Side-chain replacements in a minibinder against UreE

The target is the urease accessory protein UreE from Eubacteriales: MIFKEVLGNLHDLDIPDHRIEKVALEWFELDKRLLCKTTDKGNDIGIAVEGRRRLRHGDILFLTPERVIAVEVLPTKAIVLEPRNMPEMAQVCYQLGNRHAPLYMSGEQILVPFDQTIVELFERLNIPVKIERRRLEHGLRPESPHHH

The starting binder has 72 residues: SEEDSENDARKMKKLLRELKSLLDRGASNKEIRKIINRALDALFDSNMKSKTRQKLAAELVKFIKEWMKRRQ

The binder's second and third helices face a site made mostly of target loops, including E5, L7, D12 to P16 and P65, with R19 on a helix and L63 on a strand. None of these binders has been made or tested, so structures and outcomes alike are predictions. Each mutant builds on the running best, initially the starting design.

Problem. In the binder's second helix, R33 touches target D12, and L40 rests on target L13 and I15. With R33→H and L40→K, would the binder hold on more firmly?

Solution. No, far less firmly by prediction, and no reliable pose emerges. Burying a charged lysine among hydrophobic residues is a plausible cost, though either replacement could be responsible.

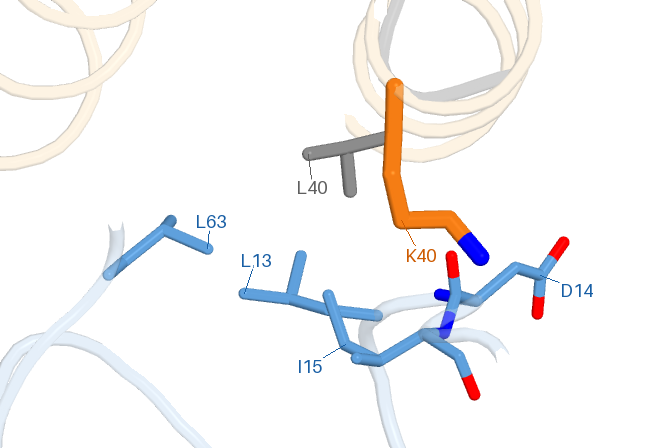
L40→K laid onto the earlier pose near target L13, D14, I15 and L63, with the old side chain gray, the new one orange and target residues blue. In every panel, a dashed line is a polar contact in that particular model; the discussion ignores those that don't recur across predictions.

Problem. Would L40→V alone, at that same contact with target L13 and I15, be a gain or a loss?

Solution. A large predicted loss, with no dependable placement. Valine is hydrophobic but shorter, and may fail to fill leucine's space.

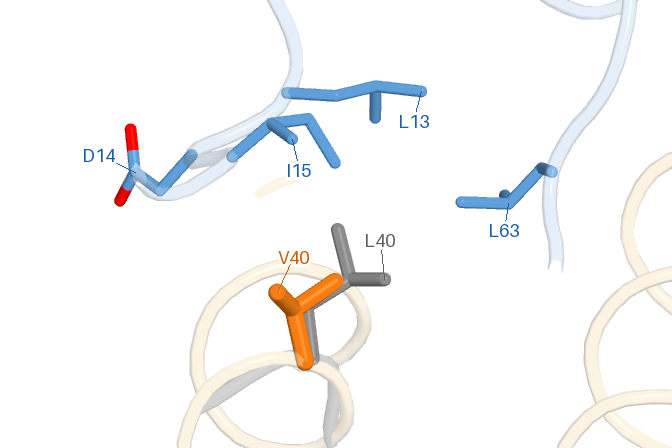
L40→V laid onto the earlier pose, near target L13, D14, I15 and L63.

Problem. R33→N changes the residue against target D12, and L40→I the one against target L13 and I15. Would this mutant bind better or worse than the running best?

Solution. Far worse, as modelled, and its position is uncertain. Isoleucine matches leucine in size but branches nearer the backbone, so shape may matter, although R33→N clouds the comparison.

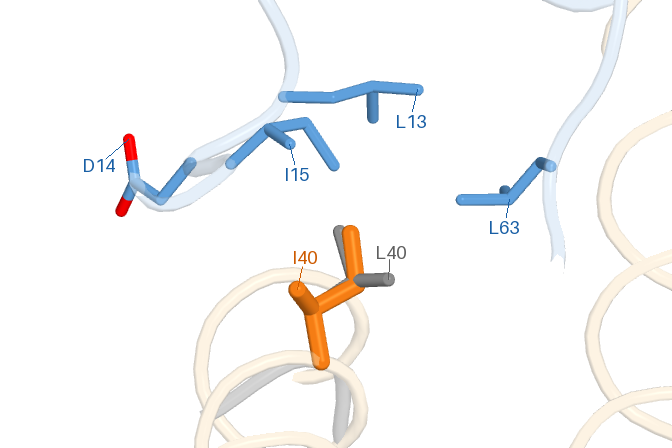
L40→I laid onto the earlier pose, near target L13, D14, I15 and L63.

Problem. In the binder's third helix, V61 sits against target L63. Does V61→L make the binder stick better?

Solution. No, predicted binding is much worse, without a trustworthy pose. The space may be too tight for an extra carbon.

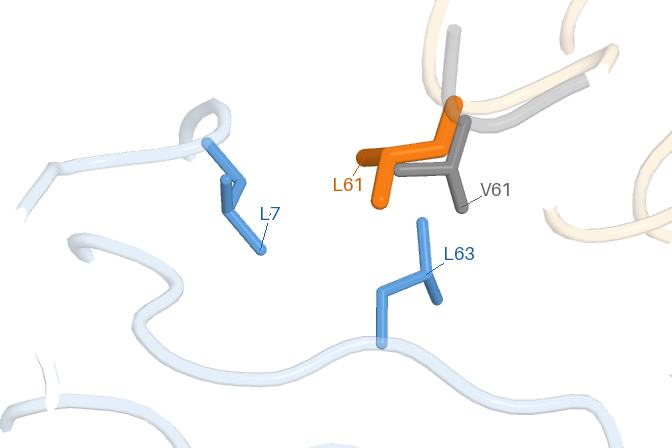
V61→L beside target L7 and L63.

Problem. Binder K65, in the third helix, touches target E5 and L7 and forms a salt bridge with E5. Is the K65→I mutant stronger or weaker than the running best?

Solution. Neither: it is predicted to be about on par, and is not kept. The binder sits differently, with I65 against target L140, so this says little about the salt bridge's value.

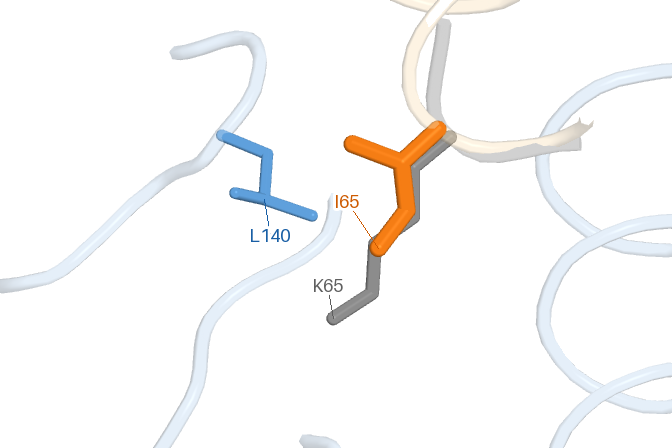
K65→I beside target L140, with the old binder laid onto the new pose.

Problem. If the binder carried V61→W at its contact with target L63, would it grip more firmly?

Solution. No, the computed grip is far weaker, with no convincing arrangement. As with leucine, crowding is a likely reason.

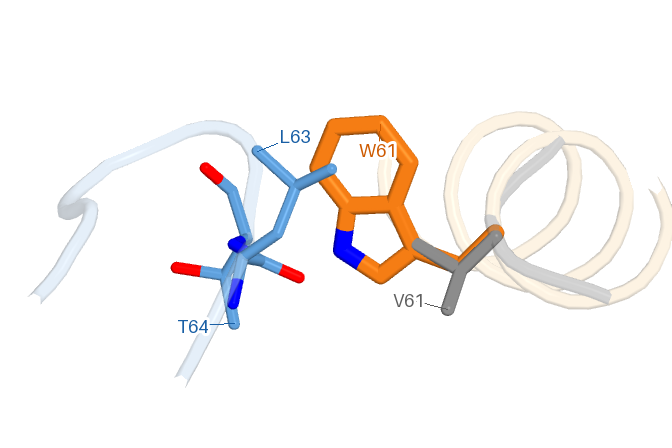
V61→W laid onto the earlier pose, near target L63 and T64.

Problem. Third-helix residues A57 and V61 meet target P65 and L63, respectively. Would A57→P with V61→P be a gain or a loss?

Solution. A large loss is predicted, and the pose is unresolved. Proline lacks the backbone hydrogen needed for helical hydrogen bonding, so the pair probably distorts the helix.

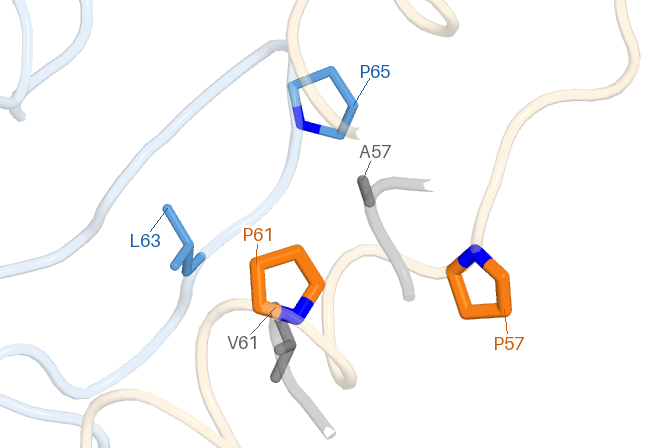
A57→P and V61→P laid onto the earlier pose, near target L63 and P65.

Problem. Late in the third helix, binder M68 lies against target G8. Would the M68→Q mutant bind better or worse?

Solution. Better, by prediction, and it becomes the running best. Q68 forms a hydrogen bond to the backbone of target L7. An amide may suit this loop because its backbone offers polar groups that methionine pairs with poorly.

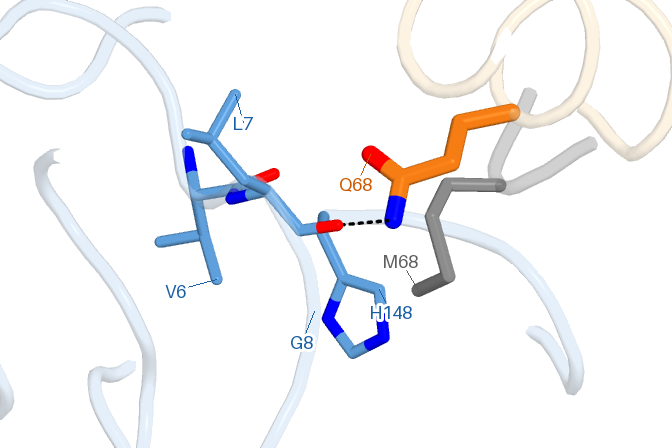
M68→Q beside target V6, L7, G8 and H148.

Problem. Binder N37, in the second helix, hydrogen-bonds to the target backbone at D12 and D14, as Q68 does at L7. Do N37→Y and Q68→W make the binder stick better?

Solution. No, modelled binding is far worse, with no credible pose. Bulky rings probably cannot reproduce the amides' hydrogen bonds, though their separate effects are unknown.

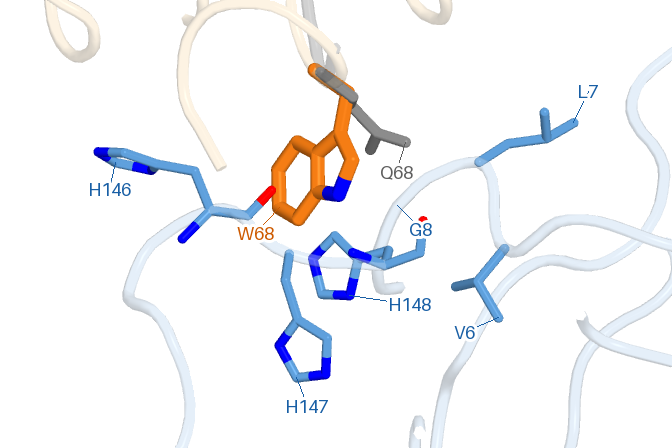
Q68→W laid onto the earlier pose, near target V6 to G8 and H146 to H148.

Problem. Binder L40 now touches target L13, I15 and L63, while A57 meets target P65. Is a mutant with L40→N and A57→V stronger or weaker?

Solution. Much weaker, as computed, and it cannot be placed reliably. Asparagine may be too polar for the hydrophobic patch, valine may crowd the proline, or both.

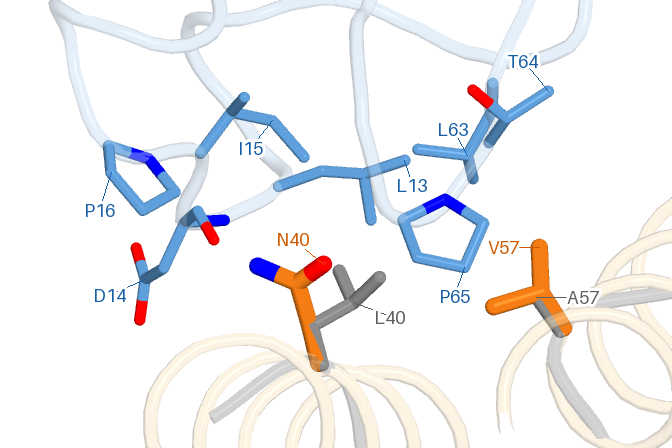
L40→N and A57→V laid onto the earlier pose, near target L13 to P16 and L63 to P65.

Problem. With N37→W alone, replacing the amide bonded to the backbone of target D12 and D14, would the binder hold more firmly?

Solution. No, it is expected to hold far less firmly, and no clear pose appears. Lost hydrogen bonds and added bulk could both contribute.

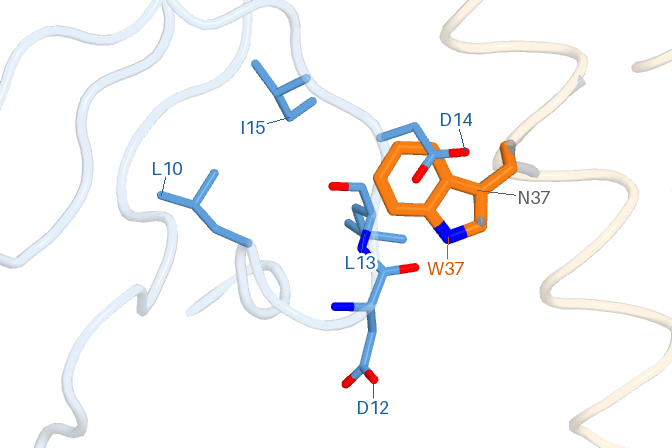
N37→W laid onto the earlier pose, near target L10 and D12 to I15.

Problem. Binder F44, in the second helix, nestles among target I15, P16, R19 and P65. Would F44→H be a gain or a loss?

Solution. A large predicted loss, leaving the placement in doubt. Histidine's smaller, more polar ring probably covers this surface less well.

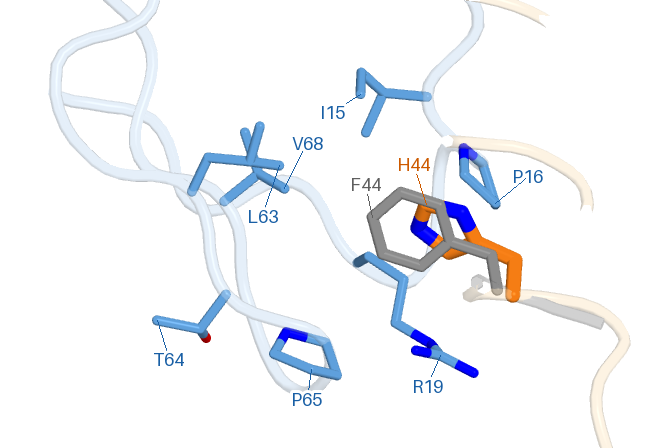
F44→H laid onto the earlier pose, near target I15, P16, R19, L63 to P65 and V68.

Problem. Binder R71, at the end of the third helix, pairs with target D12 in the starting design but has no consistent contact in the running best. Would R71→K bind better or worse?

Solution. Neither: predicted binding is about the same, and R71 stays. Lysine also finds no lasting partner, which may explain why exchanging positive side chains matters little.

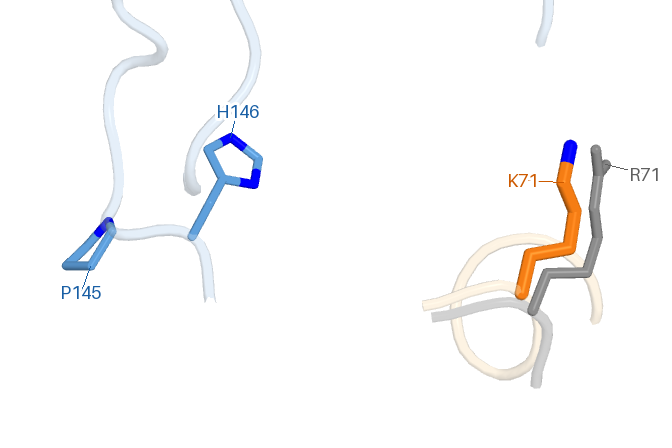
R71→K with target P145 and H146.

Problem. Binder I36, in the second helix, grazes target L13, while K65 touches target L7 and makes its salt bridge with E5. Do I36→V and K65→L make the binder stick better?

Solution. Yes, predicted binding improves, and both join the running best. V36 still only brushes L13, while L65 lies against E5 and L7 without the salt bridge. Hydrophobic packing may outweigh the lost charge pair, but neither replacement can be credited alone. The contacts do not explain why isoleucine at 65 gives a different pose in the earlier mutant.

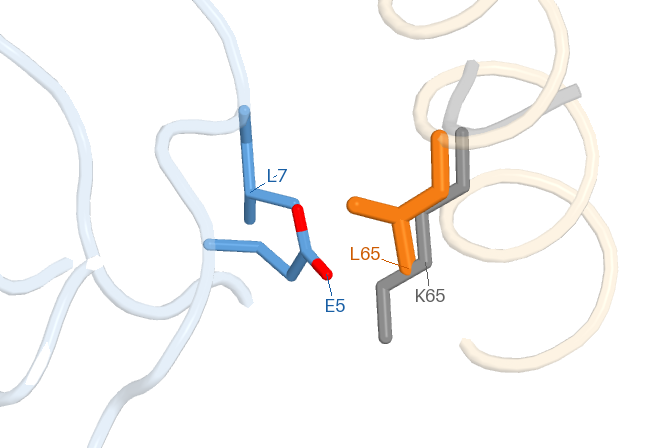
K65→L beside target E5 and L7.

Problem. Binder F44 now touches target I15, P16, R19, P65 and V68, and I64 in the third helix meets target L7. Is a mutant with F44→Y and I64→L stronger or weaker?

Solution. Stronger, as modelled, and both are carried forward. Y44 retains contact with P16, R19 and P65 and hydrogen-bonds to the backbone of target T64, while L64 skims target L7, L13 and L63. Elsewhere, binder R33 gains a salt bridge with target D12, L40 loses target L63, and Q68 loses both its packing and its hydrogen bond with target L7. Unlike histidine, tyrosine keeps the six-membered ring while adding a polar tip, which may help, though its contribution is not isolated.

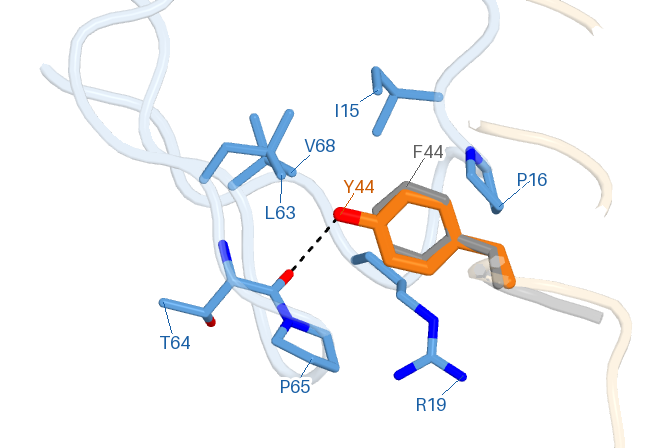
F44→Y among target I15, P16, R19, L63 to P65 and V68.

Problem. Binder N37 still bonds to the backbone of target D12 and D14, and L64 lightly contacts target L7, L13 and L63. With N37→V and L64→I, would the binder hold more firmly?

Solution. No, far less firmly by prediction. It adopts another pose, with V37 on target Y94 and I64 on target C93 and Y94. Since earlier designs tolerate I64, losing asparagine's hydrogen bonds is the likelier cause.

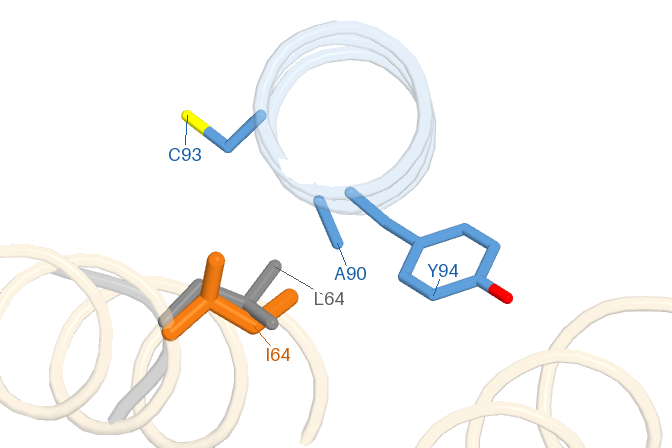
L64→I near target A90, C93 and Y94, with the old binder laid onto the new pose.

The best design overall carries I36→V, F44→Y, I64→L, K65→L and M68→Q. It has a confidently modelled interface and is predicted to bind far better than the start.

Its sequence is: SEEDSENDARKMKKLLRELKSLLDRGASNKEIRKIVNRALDALYDSNMKSKTRQKLAAELVKFLLEWQKRRQ

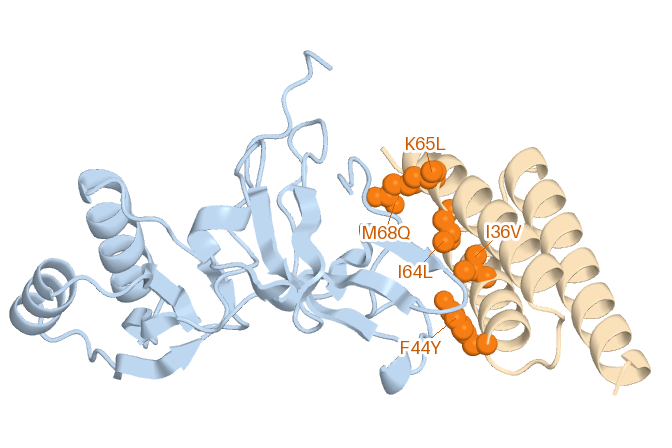
The whole final complex, with the target pale blue, the binder pale orange and side chains that differ from the start as orange spheres.

Against this target, the predictions favor closely fitted hydrophobic side chains bordered by hydrogen bonds to the target backbone. On the binder's second helix, that means leucine at 40 against target L13 and I15, asparagine at 37 for the backbone of target D12 and D14, and a six-membered aromatic ring at 44, where tyrosine also reaches target T64. Binder R33 adds a salt bridge to target D12.

On the third helix, they favor small side chains, alanine at 57 against target P65 and valine at 61 against target L7 and L63. Binder R53 and Q54 also touch P65, and Q54 hydrogen-bonds to target E66. Leucine at 65 fits against target E5 and L7, and glutamine is preferred to methionine at 68, although its hydrogen bond does not persist. The predictions argue against replacing N37 or L40, enlarging V61, putting histidine at 44 or introducing prolines into the third helix.